# Supplementary Note: Sequence Variation in a Minibinder to a Nucleotidyltransferase Domain

The target is a nucleotidyltransferase domain-containing protein from *Succinivibrio dextrinosolvens*, and the sequence shown may be one domain of it. The effects and structures described here are all computational predictions; nothing has been measured.

Target sequence: MEINSVIKLSGLTKAEFAKEYGIPESTIYSWCRSADSKNSRSCPKYVVSLLEKLVRYNLKYNDFSIRNNKRPSELLKIKYKEIISLFKKYKNKGLSMFRLFGSVAREDDTLDSDIDFLVHVDYESKNYRPGITIKLKNDLIKLLNIDVDVVTDEALSPNFKEVIENEVKLLYA

The site combines three kinds of surface. Target strands contribute Asp116 and the run from Asp149 to Thr152. Helices contribute Ile132 to Lys135, Lys137, Glu154, Ala155 and Phe160. Loops supply Phe101, Tyr123, the stretch from Tyr128 to Gly131, Leu156 and Ser157. A binder therefore meets greasy and aromatic patches interrupted by charged side chains.

The starting binder is a 77-residue minibinder.

Starting sequence: GPKPESDLIVVEVEVRDRRTGRIYYGVVRLDPDRRLQTYTVKLEDDDGNTVEETLTIDLRKVRHNGYYYRKSIPEIQ

Predicted complex (target, then binder):
């Protein structure tokens, strides 16, 4: 595939493509000029390939985001069974008390809100391994296609615990 | 002075060896009243391999990011 075809696939102008992918405009225009132009430069084949993959990823992500124009609180309701299934997997690894807090728990979230999860960790569990909460975070991001945080009771300051205590919503024990 | 264990917070850390791409995880108990703290932490990768690293932890960088902490292993980048 040629670079001009990749830019066309993106649906962007050359200037927009440069901005989106962090490439100098002069570089984009030099790649797109006639081969007999003084300022013409060939785009390396591996660069074309990488940009095509990025463009196709962004098209898929944007299409998904448009089709799922729902607040995170609404998305959690739709994907409730998948979320509970994921929590069950992690319960066997020393996690428990899977809760929400923040704007999603209060149901005053917006389309661009993150999701804040709160969990308990039994560091004495035989199945606990360091990094388990980070892995849960990554699995939740993959499942929900929304940015999330996973916070533990054991990392919270007492003041913050008091602030969120009345808004916490239990999803799975 | 050292605080009783009930006054400490527990933080999970993530350390990446940039030469190999191998990721290590650990647990550290921190004094919530000291900004900079240094501990020797036992780290473990997904295969169960362990290393010990001396980490200086900035408490201000721990709070929001799900309490995990990323640091390059020495002789990085």
């Amino acid at each position: 595939m040629e670079i001009n075809s990749v830019i066309k696939l993106s649906g962007l102008t050359k200037a927009e493509f440069a901005k989106e992918y962090g490439i100098p405009e002069s570089t984009i225009y030099s790649w797109c000029r006639s081969a007999d132009s003084k300022n013409s430069r060939s785009c390396p084949k591996y660069v074309v390939s990488l940009l095509e993959k990025l463009v196709r990823y962004n098209l898929k992500y944007n299409d998904f985001s448009i089709r799922n124009n729902k607040r995170p609180s609404e998305l959690l309701k739709i994907k409730y069974k998948e979320i509970i299934s994921l929590f069950k997997k992690y319960k066997n690894k020393g996690l428990s008390m899977f809760r929400l807090f923040g704007s999603v728990a209060r149901e005053d979230d917006t389309l661009d809100s993150d999701i804040d999860f709160l969990v308990h960790v039994d560091y004495e569990s035989k199945n606990y391994r360091p990094g388990i909460t980070i892995k849960l975070k990554n699995d939740l991001i993959k499942l929900l296609n929304i940015d999330v945080d996973v916070v533990t009771d054991e990392a919270l300051s007492p003041n913050f615990k008091e602030v969120i205590e009345n808004e916490v919503k239990l999803l799975y024990a | 002075g050292p605080k009783p264990e009930s006054d400490l917070i527990v933080v999970e850390v993530e350390v990446r060896d940039r030469r190999t791409g191998r990721i290590y995880y650990g647990v550290v108990r921190l004094d919530p009243d000291r900004r900079l703290q240094t501990y020797t932490v036992k780290l473990e990768d997904d295969d169960g391999n362990t290393v010990e690293e001396t980490l200086t932890i900035d408490l201000r960088k721990v709070r929001h990011n799900g309490y995990y902490y990323r640091k390059s292993i020495p002789e990085i980048q």

In its modelled pose, binder Ile9 and Val10 lie on strand 1 against target Ala155, Tyr123 and Glu154. Glu12, on the same strand, hydrogen-bonds to target Tyr128 and Thr133. Tyr25 and Val27, on strand 2, cover a patch that includes Tyr123, Tyr128 and Pro130. Glu44 and Asp46 form salt bridges with target Arg129 and Lys135. Each candidate below is compared with the parent sequence, meaning the best design at that point.

## 1. Glu44 to Ile with Tyr67 to Leu

Predicted verdict for this double variant: an equivalent binder, so the parent sequence stands. Binder Glu44, on strand 3, pairs with target Arg129 in the parent; Ile44 gives up that salt bridge and rests on Pro130 instead. Tyr67, in a loop, has no steady target contact before or after the change to Leu. The pose also shifts. Greasy contact with Pro130 may offset the lost charge pairing, though the shift makes this uncertain.

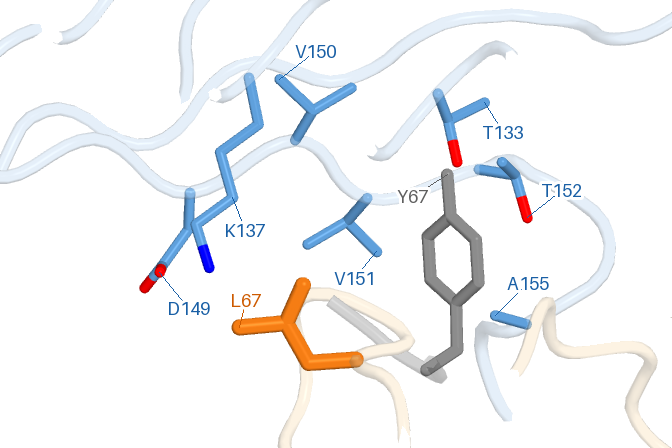
Close-up of Tyr67 to Leu, with the old side chain gray, the new one orange and target residues, including Asp149, Val151 and Ala155, blue. These views use one predicted model apiece and draw its polar contacts as dashes; only those that persist from model to model count as bonds in the text.

## 2. Glu12 to Lys with Glu44 to Asp

In silico, affinity falls far below that of the parent sequence, which is retained. Glu12 sits mid-interface on strand 1, hydrogen-bonding to target Tyr128 and Thr133, while Glu44 pairs with Arg129. The model finds no reliable placement for the variant, so its new contacts cannot be read. Lys12 reverses the charge at a well-used position, a plausible cause, but the two substitutions are not separated here.

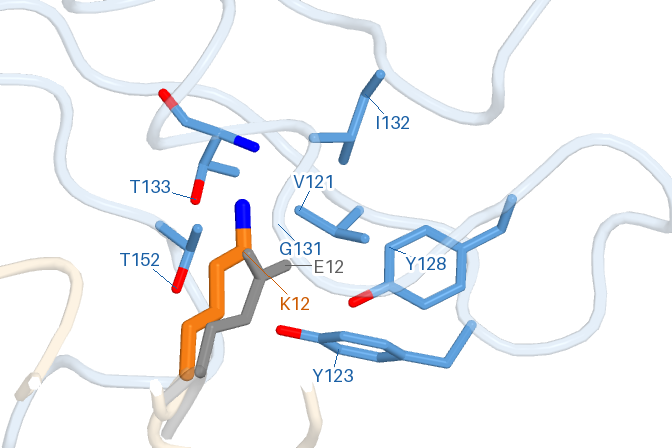
Close-up of Glu12 to Lys, the variant laid onto the earlier design's pose, near target Tyr128, Gly131 and Thr133.

## 3. Glu12 to Tyr

With this single substitution, interaction with the target is predicted to be strongly disfavoured, and the parent sequence is kept. The change removes the acid that reaches target Tyr128 and Thr133. Tyr can still form hydrogen bonds, but it is bulkier and uncharged, and no trustworthy pose emerges. The likely inference is that a polar group alone is not enough here; size and charge may matter too.

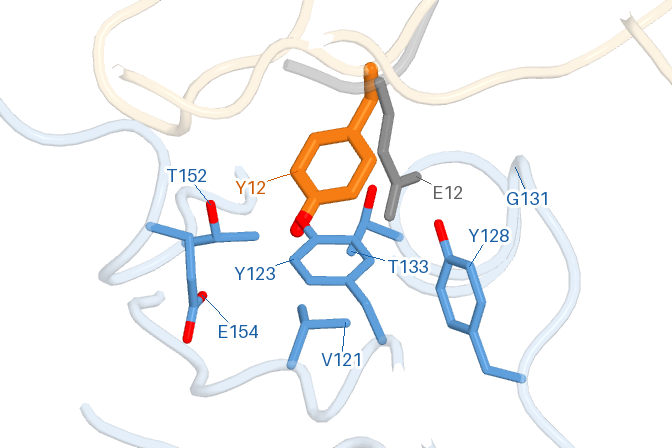
Close-up of Glu12 to Tyr, the variant laid onto the earlier design's pose, near target Tyr128, Thr133 and Glu154.

## 4. Asn65 to Gln

Predicted verdict: an equivalent binder, with no change to the parent sequence. Asn65 lies in a loop at the edge of the interface, where it only grazes target Asp149. The longer Gln65 rests against Phe160, and the unchanged Glu44 gains contact with Pro130. These additions bring no predicted benefit, perhaps because a polar amide gains little from an aromatic ring.

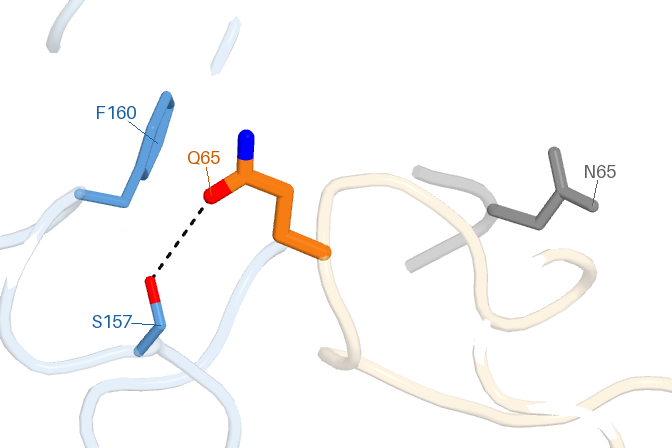
Close-up of Asn65 to Gln, the old binder laid onto the new pose, near target Ser157 and Phe160.

## 5. Ile9 to Val with Asp46 to Glu

In silico, the variant's affinity is on par with that of the parent sequence, which remains in place. Ile9, on strand 1, nestles against target Ala155; the smaller Val9 makes only light contact with Glu154, Ala155 and Leu156. In a loop, Asp46 forms a salt bridge with Lys135, whereas Glu46 is modelled as touching that lysine without the salt bridge. Both changes are conservative, keeping a greasy residue at 9 and an acid at 46, which may be why the pair is tolerated.

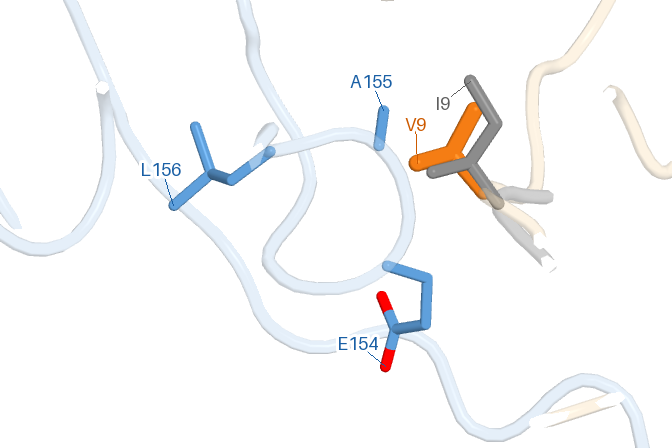
Close-up of Ile9 to Val, near target Glu154, Ala155 and Leu156.

## 6. Val10 to Trp with Glu12 to Met

Under this double variant, interaction is predicted to be strongly disfavoured, and the parent sequence is retained. Val10 sits against target Tyr123 and Glu154 and shares a backbone hydrogen bond with Glu154; Glu12 holds Tyr128 and Thr133. No dependable pose is found for the variant. Trp10 adds much bulk and Met12 cannot replace the acid's polar contacts, so either could contribute, and their shares cannot be divided.

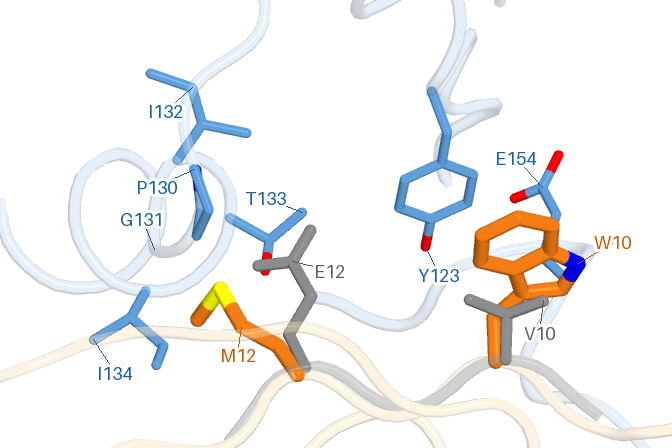
Close-up of Glu12 to Met and Val10 to Trp, the variant laid onto the earlier design's pose, near target Tyr123, Thr133 and Glu154.

## 7. Glu53 to Arg

Predicted verdict: an improved binder, and Arg53 is carried forward in the new parent sequence. Position 53 is on strand 4, and neither Glu nor Arg steadily touches the target. The differences appear elsewhere: the backbone of Gly66 hydrogen-bonds to target Ser157, and Tyr67 now meets Phe101 and Leu156. How a distant charge reversal would produce these contacts is not evident from the model, so the gain has no direct explanation.

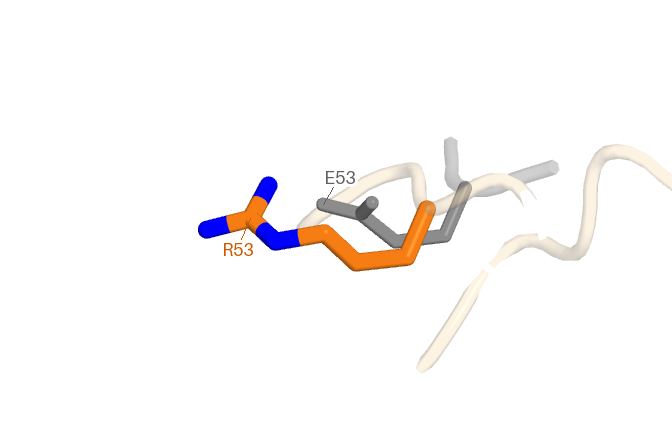
Close-up of Glu53 to Arg, with no target residue close enough to be drawn.

## 8. Glu12 to Lys with Tyr67 to Asn

In silico, affinity drops far below that of the parent sequence, which is kept. In this parent, the Glu12 side chain hydrogen-bonds to Tyr128, Thr133 and the target backbone at Gly131 to Thr133. Tyr67 covers Phe101, Val151, Leu156 and Phe160 and hydrogen-bonds to Asp149. The variant has no reliable pose. Reversing the charge at 12 is again a reasonable suspect, but losing the Tyr67 ring could also contribute.

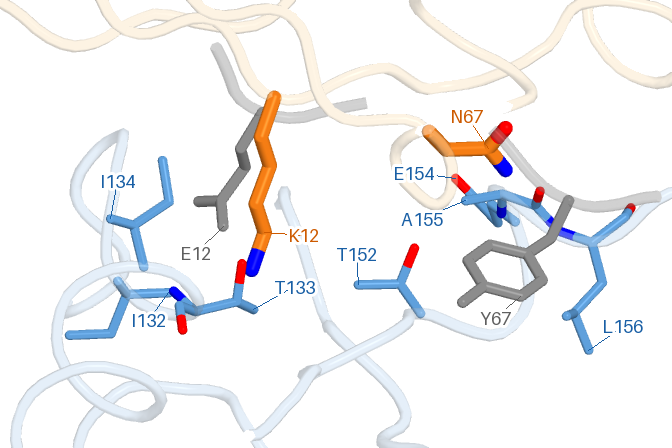
Close-up of Glu12 to Lys and Tyr67 to Asn, the variant laid onto the earlier design's pose, near target Thr133, Glu154 and Leu156.

## 9. Ile9 to Leu with Glu12 to Asp

Under this variant, interaction with the target is expected to be plainly disfavoured, so the parent sequence stands. Leu9 only skims Glu154, Ala155 and Leu156, where Ile9 sits firmly on Ala155. Asp12 keeps the hydrogen bonds to Tyr128 and Thr133 and touches Ile134, but it loses those to the target backbone. Asp is shorter than Glu, which may explain its reduced reach; Leu9 may also contribute.

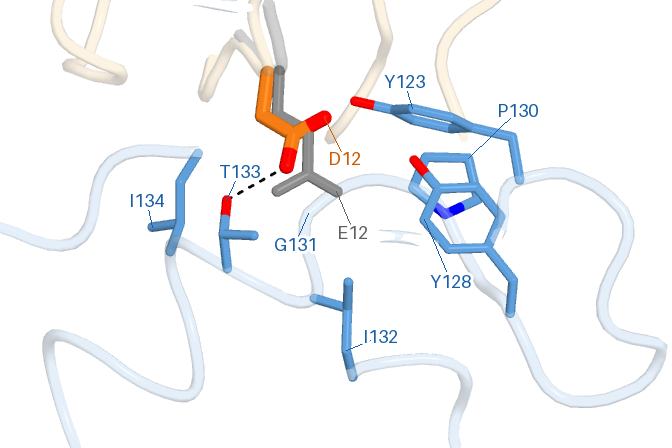
Close-up of Glu12 to Asp, near target Tyr128, Gly131, Thr133 and Ile134.

## 10. Val10 to Pro with Gly26 to Ala

Predicted verdict: an improved binder, and both substitutions enter the parent sequence. Pro10 keeps the contacts with target Tyr123 and Glu154 but loses the backbone hydrogen bond with Glu154. On strand 2, Ala26 grazes Pro130 much as Gly26 does. The unchanged Glu12 also gains contact with Ile134. The contacts do not clearly account for the gain, nor show which substitution brings it.

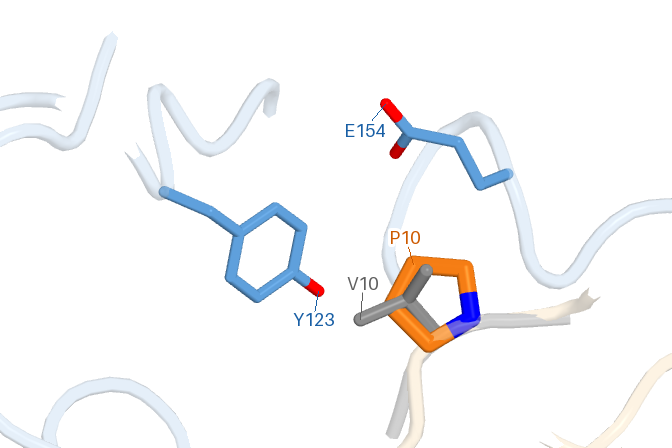
Close-up of Val10 to Pro, the old binder laid onto the new pose, near target Tyr123 and Glu154.

## 11. Ala26 to Leu with Glu44 to Pro

In silico, affinity is far lower than for the parent sequence, which is retained. Leu26 still only brushes Pro130 despite its larger side chain. Pro44 has no steady contact in place of Glu44's salt bridge with Arg129, and the unedited Asp46 loses its salt bridge with Lys135. Losing two charge pairings is a likely factor, though Leu26 cannot be cleared.

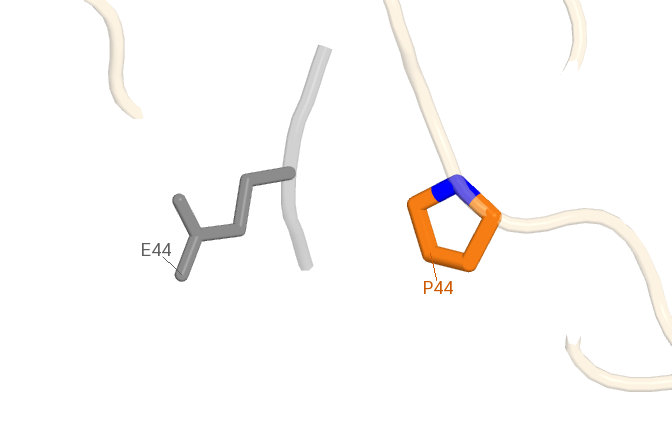
Close-up of Glu44 to Pro, the old binder laid onto the new pose, with no target residue close enough to be drawn.

## 12. Tyr67 to Asn

With this single substitution, interaction is predicted to be essentially unaffected, and Tyr67 stays in the parent sequence. Tyr67 rests on target Phe160 in this parent. Asn67 also touches Phe160, while its backbone hydrogen-bonds to Ser157. Those new bonds may compensate for the smaller, non-aromatic side chain.

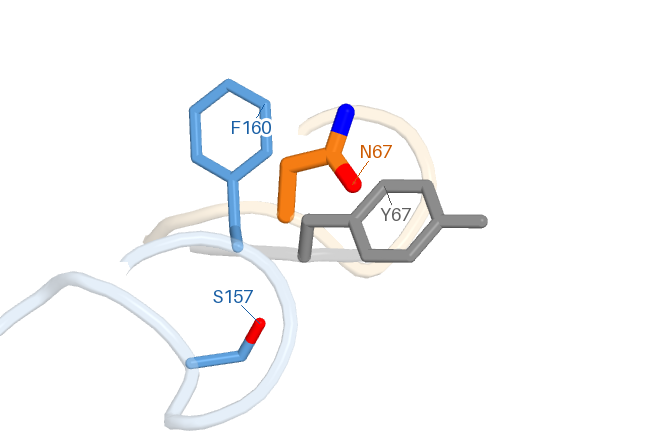
Close-up of Tyr67 to Asn, near target Ser157 and Phe160.

## 13. Val27 to Phe

Predicted verdict: an impaired binder, by a plain margin, so Val27 remains in the parent sequence. On strand 2, Val27 meets target Tyr123, Tyr128 and Pro130; Phe27 keeps only Tyr123. Elsewhere, Glu12 exchanges contact with Ile134 for Ile132, and Arg29 gains a salt bridge with Glu124. The larger ring probably fits this patch less well, and the new salt bridge does not make up for it.

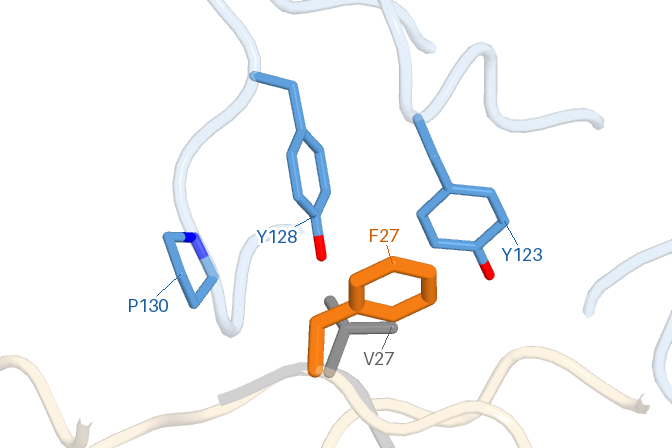
Close-up of Val27 to Phe, near target Tyr123, Tyr128 and Pro130.

## 14. Tyr67 to Asn with Lys71 to Asn

In silico, affinity improves over the parent sequence, and both substitutions are carried forward. Asn67 again touches Phe160 and makes backbone hydrogen bonds to Ser157. Lys71, in a loop, barely reaches target Ile134, whereas Asn71 hydrogen-bonds to Thr133. Nearby Tyr68 gains Phe101 and a hydrogen bond to Asp149, while Glu12 loses contact with Tyr128's surface. Since Asn67 alone is predicted to be neutral, the gain seems to depend on Asn71, by itself or in combination.

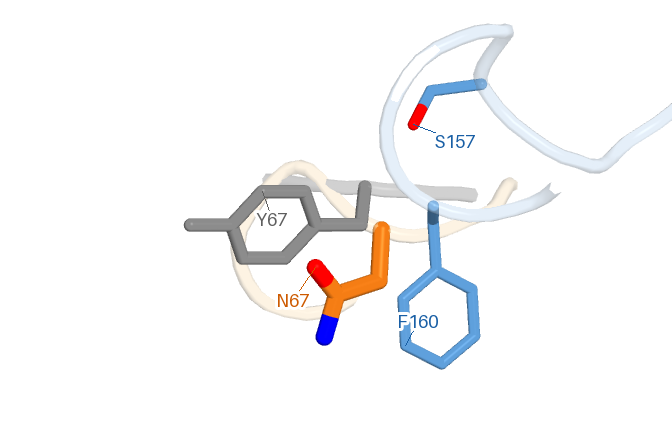
Close-up of Tyr67 to Asn, near target Ser157 and Phe160.

## 15. Ile9 to Asn with Asp46 to Leu

Under this double variant, interaction is predicted to be strongly disfavoured, and the parent sequence is unchanged. Asn9 trades Ile9's contact with Ala155 for a hydrogen bond to the backbone of Glu154. Leu46 touches Lys135 but cannot form Asp46's salt bridge, and Tyr25 loses contact with the same lysine. A polar group in a greasy spot and a missing charge are both plausible causes.

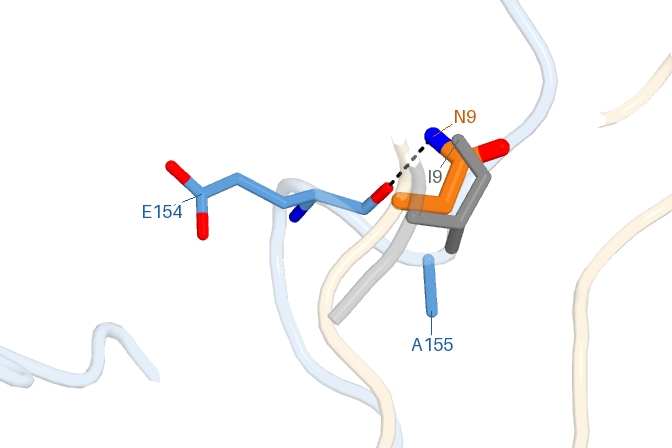
Close-up of Ile9 to Asn, near target Glu154 and Ala155.

## Final design

The best design overall is the parent sequence from candidate 14, carrying Pro10, Ala26, Arg53, Asn67 and Asn71. It is predicted to bind far better than the starting design, with a confidently modelled interface.

Final sequence: GPKPESDLIPVEVEVRDRRTGRIYYAVVRLDPDRRLQTYTVKLEDDDGNTVERTLTIDLRKVRHNGNYYRNSIPEIQ

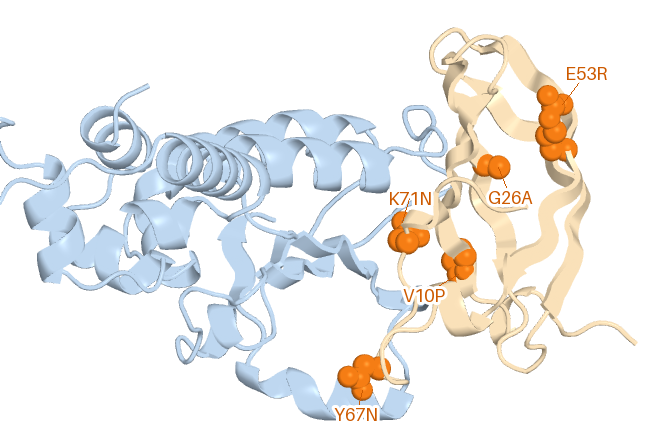
The whole final complex, with the target pale blue, the binder pale orange and the side chains that differ from the start shown as orange spheres.

## What this target favors in a binder

The predictions favor a glutamate at binder position 12, facing target Tyr128 and the Gly131 to Ile134 stretch. Every replacement tried there scores worse: Tyr does so alone, and Lys, Met and Asp do so in combinations. An acid of full length appears best, and a reversed charge is best avoided.

Around it, modest greasy side chains seem to suit the surface. Val27 is preferred to Phe against Tyr123, Tyr128 and Pro130. At position 9, facing Ala155, Ile or Val looks acceptable and polar Asn risky, though each was tested with a partner. Position 10 accepts Pro alongside Ala26, while Trp appears only in a failing pair.

Acids at 44 and 46 complement target Arg129 and Lys135. The evidence is softer here, since Ile44 is tolerated in one pair, whereas Pro44 and Leu46 each occur in a much weaker one. Keeping an acid at 46 is the cautious choice.

In the loop from 66 to 71, the favored pattern is backbone hydrogen bonding to Ser157, an aromatic Tyr68 near Phe101 and Asp149, and a small polar Asn71 reaching Thr133. Position 67 is permissive. Finally, Arg53 is a reminder that a predicted gain can arise away from the interface, without a contact to explain it.